Researcher: The target is an excisionase-family DNA binding domain from Campylobacter: MKIIKKLQKDGSFKEQTFYSVDEVAKMHSVTHTTVRLWISKGILKSIKLGKGYYMSKETILDFQKTDGLS

The starting nanobody, numbered sequentially along its chain, is: QVQLVESGGGLVQAGGSLRLSCAASGSSISDYTLGWYRQAPGKQREVVATSYGEVLNLYADSVKGRFTISRDNDKNTVDLQMNNLKPEDTADYYCRARRYYDGGYKEDYWGQGTQVTVSS

Computed backbone of the complex, before any changes:
């Protein structure tokens, strides 16, 4: 889990929580390869942090909200 | 294969509490990602809480600290305890069960919903 402080328009900071591919794989009882496939298909939105891909808390709460491919 | 039936909705005054229950049939919920969602009139359906097995529960920011998701694998239920209710919590509440597999197959089931009205 990674936490990032993001500057808001009003000058305050908001903490955002991010989860790794391995953490998401454990949450859904699938392999990291399956999670990477979800990312490549656009089903699971991610950002790159350093060399790794991460998913926000908002994404993992309901990653099908973006109407991904099945 | 999995059927979900919500219950426990009703009218409650602001500051009050309700417990919603979702009974599953057709298969055990133990391997499912379980969630509660809500939809207020004229708004898009939004996630409220998600239970990832017995590993992790996550909550939308708007309900964190007030709502608790819990599952009972023996009774095949997932519940949502709602405390300190506010008028903005007024919505239809839906239970959802999801299961993902390696290889791209998935299961995604919804209940029919239960109405919660929070009066001032």
């Amino acid at each position: 889990m990674k936490i990032i402080k993001k500057l808001q328009k009003d000058g305050s900071f908001k903490e955002q929580t991010f989860y790794s591919v391995d953490e998401v794989a454990k949450m859904h009882s699938v392999t990291h390869t399956t999670v990477r496939l979800w990312i490549s298909k656009g089903i699971l939105k991610s950002i790159k942090l350093g060399k790794g891909y991460y998913m926000s808390k908002e994404t993992i709460l309901d990653f099908q909200k973006t109407d991904g491919l099945s | 294969q999995v059927q979900l039936v919500e219950s426990g909705g009703g009218l409650v005054q602001a500051g009050g509490s309700l417990r919603l229950s979702c009974a599953a049939s057709g298969s055990s919920i133990s391997d499912y990602t379980l969630g509660w969602y809500r939809q207020a009139p004229g708004k898009q359906r939004e996630v409220v809480a998600t239970s990832y097995g017995e590993v992790l529960n996550l909550y939308a920011d708007s309900v964190k600290g007030r709502f608790t998701i819990s599952r009972d694998n023996d009774k095949n239920t997932v519940d949502l305890q709602m405390n300190n209710l506010k008028p903005e919590d007024t919505a239809d509440y839906y239970c959802r069960a999801r299961r993902y597999y390696d290889g791209g197959y998935k299961e995604d089931y919804w209940g029919q919903g239960t109405q919660v009205t929070v009066s001032s």

Modeller: All structures here, and all verdicts on whether an edit changes binding, are computed rather than measured.

Researcher: Would tyrosine 100 to leucine, in the binder's CDR3 loop, strengthen its grip on the target?

Modeller: No, predicted binding stays roughly where it was. Leucine keeps tyrosine's contacts with target His28, Trp38 and Phe63 and adds Leu69, suggesting this patch accepts a hydrophobic side chain without a ring. The starting design remains the current lead.

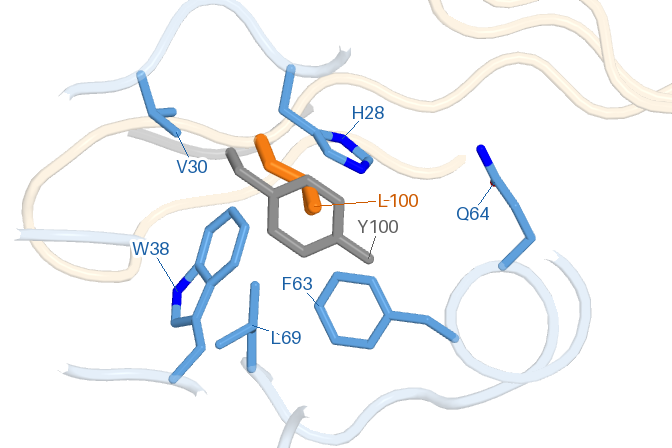
Tyrosine 100 to leucine, with the old side chain gray, the new one orange and target residues, including His28, Trp38 and Phe63, blue. In every panel, a dashed line is a polar contact in that particular model; the text follows the consensus of the predictions, so the two can differ.

Researcher: Suppose I drop the design combining tyrosine 52 to isoleucine in CDR2 with tyrosine 101 to valine and glycine 103 to tyrosine in CDR3. Would I miss a better binder?

Modeller: No, drop it; predicted binding declines. Tyr52 lies against target Met27, His28 and Ile60 and hydrogen-bonds to the Ile60 backbone, while Tyr101 and Gly103 only graze the target. The edited binder cannot be placed reliably, and no single edit can be blamed.

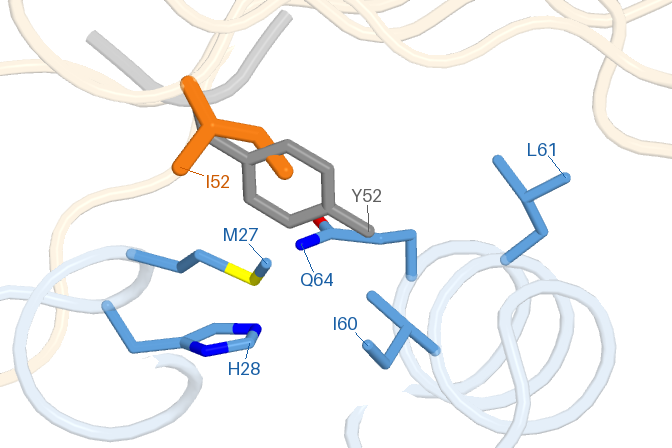
Tyrosine 52 to isoleucine, with target Met27, His28 and Ile60.

Researcher: Say whether aspartate 102 to glutamate, in CDR3, hurts or helps binding.

Modeller: It hurts, by prediction. Asp102 touches target Val30 and hydrogen-bonds to Thr31 and Thr34, including the Thr31 backbone. A longer side chain may misplace the charge, but there is no dependable structure to show this.

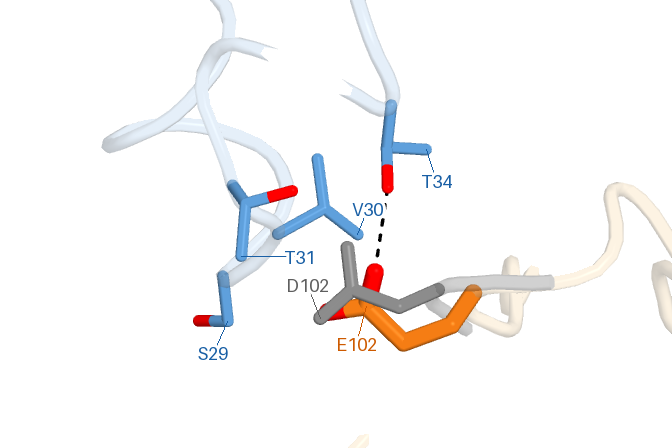
Aspartate 102 to glutamate, with target Val30, Thr31 and Thr34.

Researcher: Would tyrosine 52 to leucine strengthen the grip?

Modeller: Yes, it strengthens predicted binding and becomes the current lead. Leu52 keeps target Met27 and trades His28 and Ile60 for Gln64. Binder Tyr37 and Arg98 gain hydrogen bonds to that glutamine, although binder Asp61 loses its salt bridge to target Lys57. The smaller side chain may let the binder settle differently.

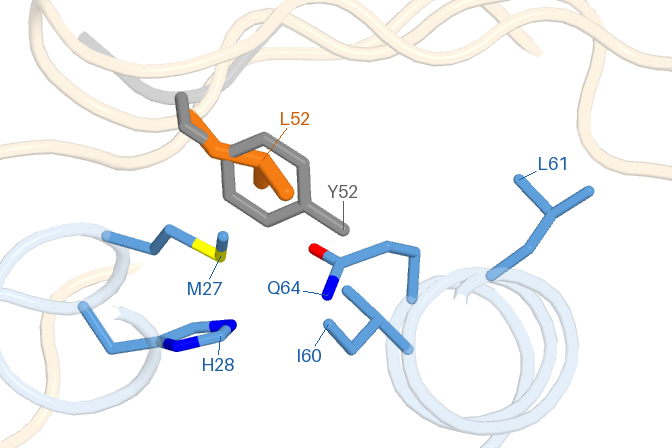
Tyrosine 52 to leucine, with target Met27, Ile60 and Gln64.

Researcher: If I drop glycine 53 to serine, in CDR2, do I miss a better binder?

Modeller: No, drop it; predicted binding falls sharply. Gly53 only brushes target Met27, and the serine design has no reliable placement, so contacts leave the loss unexplained.

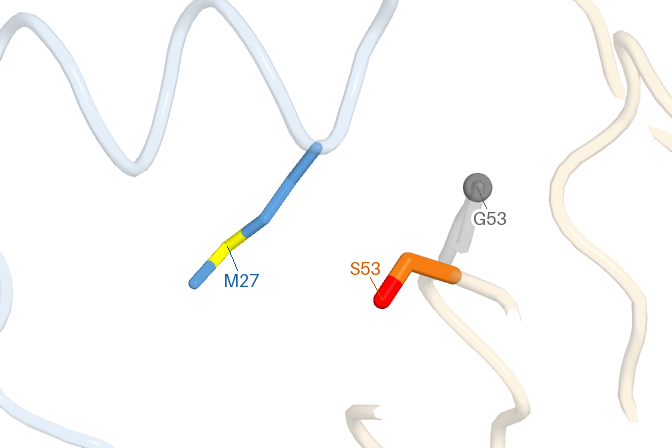
Glycine 53 to serine, with target Met27.

Researcher: Does valine 55 to tyrosine, also in CDR2, hurt or help?

Modeller: Neither, in the predictions. Val55 rests on target Lys26 and Met27, whereas tyrosine only skims Glu23 and Lys26. New contacts from binder framework Val47 to target Gln64 and Lys65 may compensate. The current lead stands.

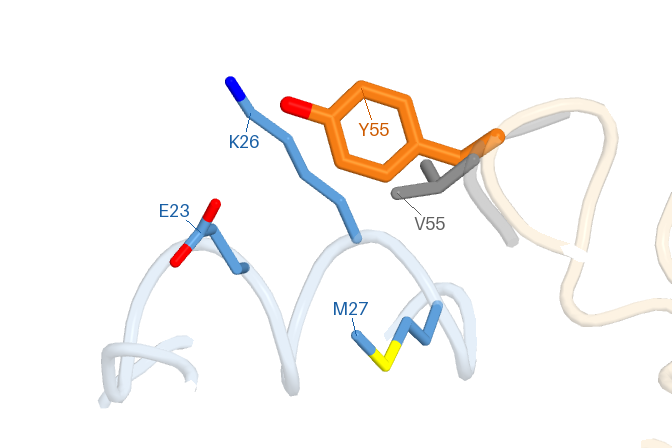
Valine 55 to tyrosine, with target Glu23, Lys26 and Met27.

Researcher: Would leucine 56 to phenylalanine in CDR2, with arginine 98 to serine and lysine 106 to histidine in CDR3, tighten the grip?

Modeller: No, the modelled grip weakens. Phe56 adds target Glu23 to leucine's contacts with Tyr19 and Met27. However, Ser98 loses arginine's hydrogen bond to target Gln64, and His106 loses lysine's salt bridge to Asp67 and bond to the Leu69 backbone. Those polar losses are plausible causes, though this design cannot separate them.

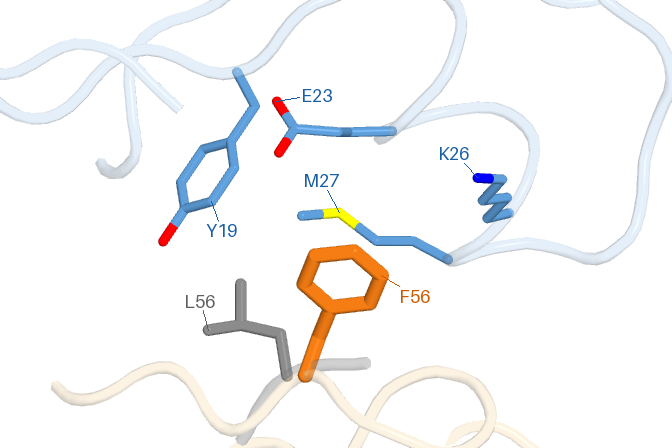
Leucine 56 to phenylalanine, with target Tyr19, Glu23 and Met27.

Researcher: Would leaving arginine 98 to isoleucine off the panel cost me a better binder?

Modeller: No, leave it off; computed binding declines. Isoleucine's side chain cannot hydrogen-bond and hardly reaches target Gln64. Binder Leu52 also loses that residue, and the restored salt bridge from binder Asp61 to target Lys57 apparently does not compensate.

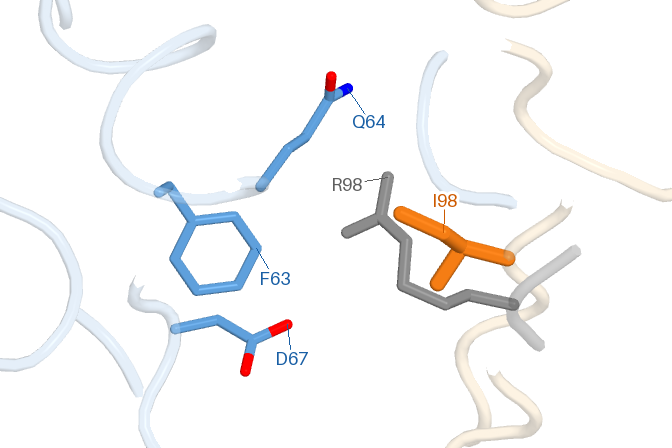
Arginine 98 to isoleucine, with target Phe63, Gln64 and Asp67.

Researcher: Say whether aspartate 102 to glutamine hurts or helps.

Modeller: Neither, as computed, so Asp102 stays. Glutamine gives up the hydrogen bonds to target Thr31 and Thr34, while binder Gly53 gains a backbone bond to target Met27 that may offset them. Being neutral might also make glutamine easier to accommodate than the similarly long glutamate.

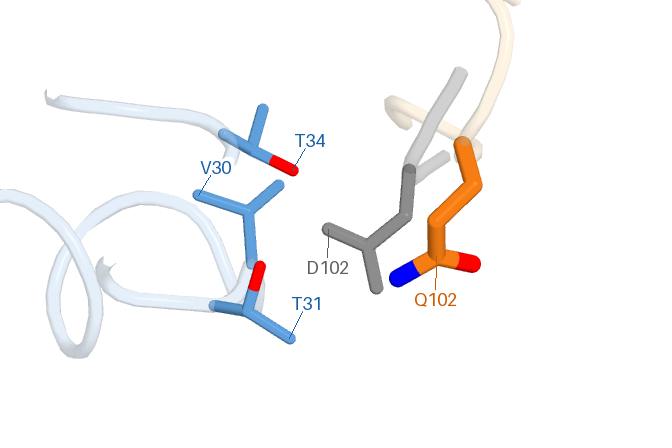
Aspartate 102 to glutamine, with target Val30, Thr31 and Thr34.

Researcher: Would tyrosine 100 to valine strengthen binding?

Modeller: No, it greatly weakens the predicted grip. Valine keeps target Trp38 and Leu69 but loses His28, Phe63 and the hydrogen bond Tyr100 makes to Asp67 in the current lead. Since leucine reaches both of those rings and is tolerated, valine is probably too short.

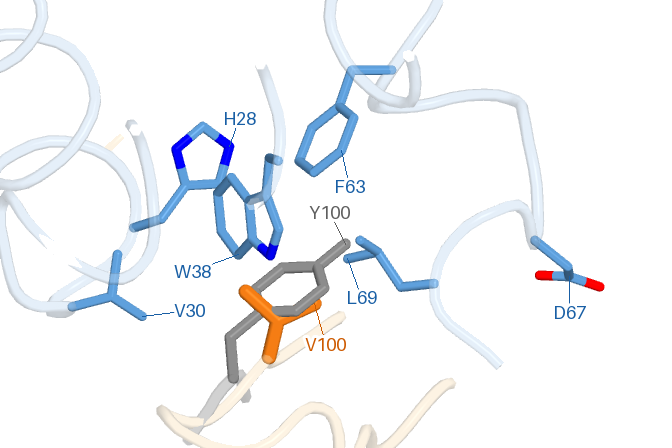
Tyrosine 100 to valine, with target His28, Trp38 and Phe63.

Researcher: Would I miss a better binder by dropping arginine 98 to asparagine?

Modeller: No, binding is expected to decline. Asparagine still hydrogen-bonds to target Gln64 but lacks arginine's packing against it, and binder Thr33, Leu52 and Val55 each lose contact with a target residue. A hydrogen bond alone seems insufficient; length may matter too.

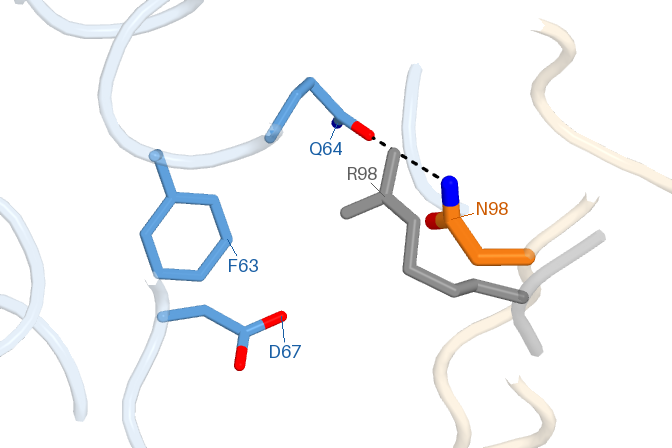
Arginine 98 to asparagine, with target Phe63, Gln64 and Asp67.

Researcher: Do leucine 52 to glycine, valine 55 to tyrosine and leucine 56 to tyrosine together hurt or help?

Modeller: They help predicted binding, and all three enter the current lead. Tyr56 keeps target Tyr19 and Met27 and extends to Glu23 and Lys26, while Gly52 only grazes Met27 and Tyr55 makes no lasting contact. Binder Thr33 and Arg45 gain hydrogen bonds to target Met27 and Lys65 respectively, while binder Arg98 lets go of target Gln64. Removing bulk at 52 may let the broad ring at 56 settle along the helix, but the credit belongs to the combination.

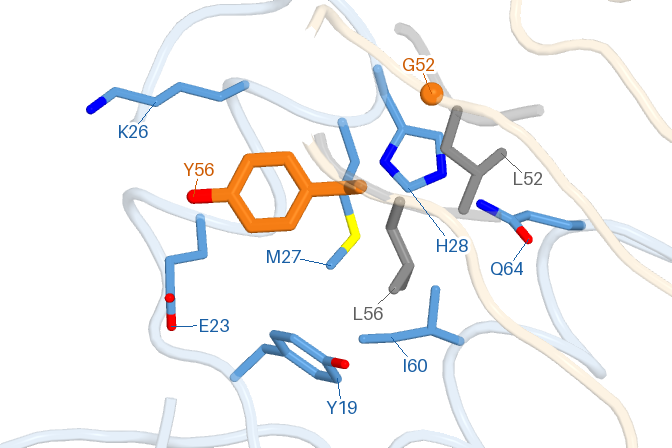
Leucine 56 to tyrosine and leucine 52 to glycine, with target Tyr19, Glu23, Lys26 and Met27.

Researcher: Would leucine 58 to phenylalanine and tyrosine 59 to arginine in CDR2, plus lysine 106 to threonine, improve the grip?

Modeller: No, the predicted grip is far weaker. Phe58 touches the same residues as leucine, and Arg59 keeps the backbone bond to target Lys57. Thr106 loses the hydrogen bond to target Leu69, and the new bonds from binder Thr33 and Arg45 disappear. The bulkier ring may displace the binder, but the edits' effects cannot be separated.

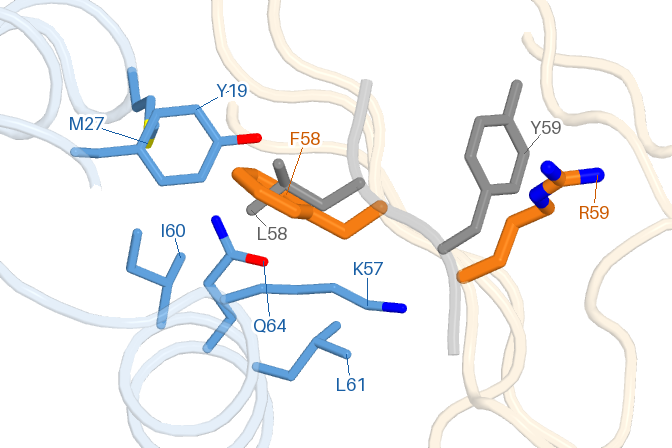
Leucine 58 to phenylalanine and tyrosine 59 to arginine, with target Tyr19, Lys57, Ile60 and Leu61.

Researcher: Suppose I skip threonine 33 to asparagine, in CDR1, combined with tyrosine 100 to phenylalanine and aspartate 102 to proline. Do I miss a better binder?

Modeller: No, skip it; modelled binding declines. Asn33 keeps the bond to target Met27 and adds contact with His28. Phe100 holds the target's aromatic patch but loses Asp67 and Leu69, and Pro102 cannot hydrogen-bond to its threonines. Glutamine loses those bonds without a predicted penalty, so they may not be the whole explanation.

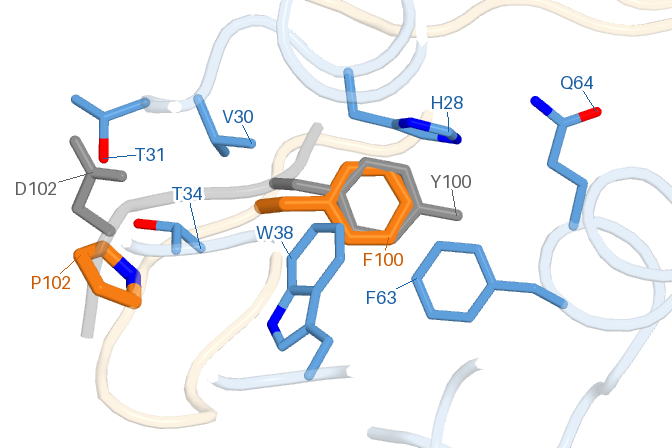
Tyrosine 100 to phenylalanine and aspartate 102 to proline, with target His28, Thr31, Thr34 and Trp38.

Researcher: Say whether leucine 58 to glutamine hurts or helps.

Modeller: It hurts predicted binding badly. Leu58 nestles among target Tyr19, Met27, Lys57, Ile60 and Leu61. Glutamine retains only Tyr19 and Leu61, and its new hydrogen bond to Tyr19 appears a poor exchange for filling this largely hydrophobic site.

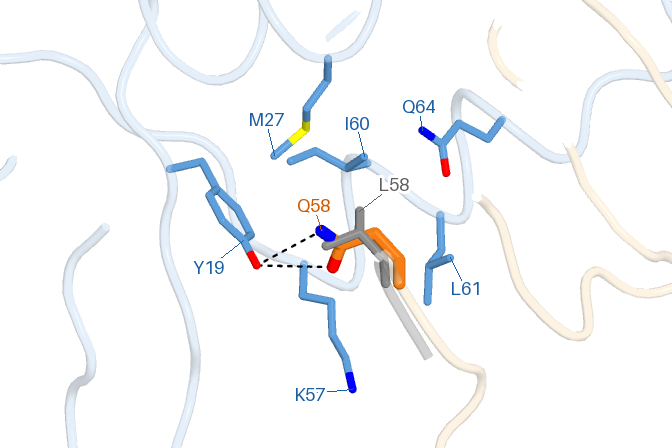
Leucine 58 to glutamine, with target Tyr19, Met27, Ile60 and Leu61.

Researcher: Would arginine 98 to lysine strengthen the grip?

Modeller: Yes, computed binding strengthens, making this the current lead. Lysine preserves the salt bridge that arginine now makes with target Asp67 and adds a hydrogen bond to the Gln64 backbone. Its compact charged tip may serve both partners more easily. Binder Thr50 and Glu54 also gain contacts with target Leu61 and Lys26 respectively, although binder Tyr37 loses its bond to target Gln64.

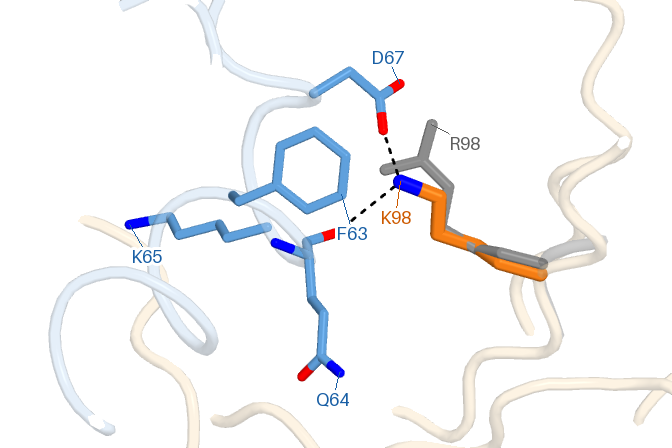
Arginine 98 to lysine, with target Gln64, Lys65 and Asp67.

Researcher: Would dropping the combination of glycine 52 to asparagine, glycine 53 to lysine and tyrosine 59 to leucine mean missing a better binder?

Modeller: No, it is predicted to bind about the same, so the current lead stands. Asn52 and Lys53 both lean on target Met27 and add hydrogen bonds to Gln64 and Ser29 respectively, while the backbone bonds from binder positions 53 and 59 persist. The cost of stripping water from these polar groups may cancel the gains.

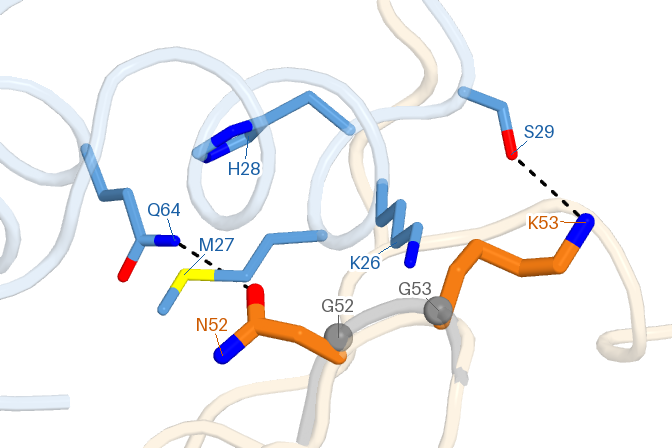
Glycine 53 to lysine and glycine 52 to asparagine, with target Met27, Ser29 and Gln64.

Researcher: Which design is best overall?

Modeller: The one carrying tyrosine 52 to glycine, valine 55 to tyrosine, leucine 56 to tyrosine and arginine 98 to lysine. It is predicted to bind far better than the start, with a confidently modelled interface: QVQLVESGGGLVQAGGSLRLSCAASGSSISDYTLGWYRQAPGKQREVVATSGGEYYNLYADSVKGRFTISRDNDKNTVDLQMNNLKPEDTADYYCRAKRYYDGGYKEDYWGQGTQVTVSS

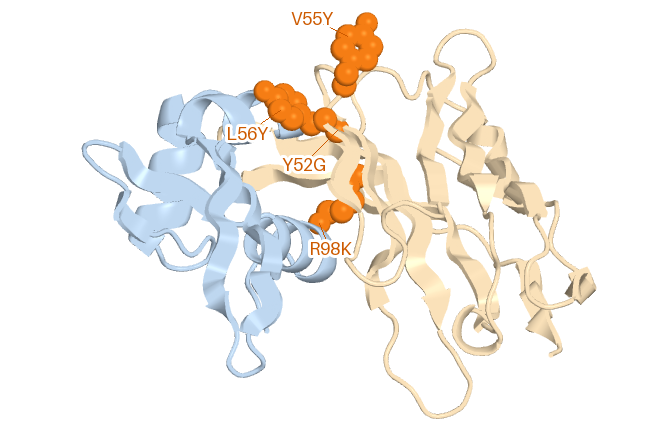
The whole final complex, with the target pale blue, the binder pale orange and side chains that differ from the start as orange spheres.

Researcher: What does this target want from a binder?

Modeller: The predictions favor two hydrophobic anchors: leucine at binder position 58, among target Tyr19, Met27, Ile60 and Leu61, and a side chain at 100 long enough to span target His28, Trp38 and Phe63, such as tyrosine or leucine. At 98 they favor a long, positive side chain, preferably lysine, facing target Gln64 and Asp67. In CDR2 they prefer leucine to tyrosine at 52, and better still Gly52 together with Tyr55 and Tyr56. Binder Asp102 suits the target's threonines, though glutamine is tolerated, and binder Lys106 pairs with target Asp67, though its contribution is never isolated.

They disfavor glutamine at 58, valine at 100, isoleucine or asparagine at 98 and glutamate at 102. Serine at 53 also fares badly, although lysine there is tolerated in a different setting. Extra hydrogen bonds do not reliably improve predicted binding, least of all when they replace hydrophobic packing.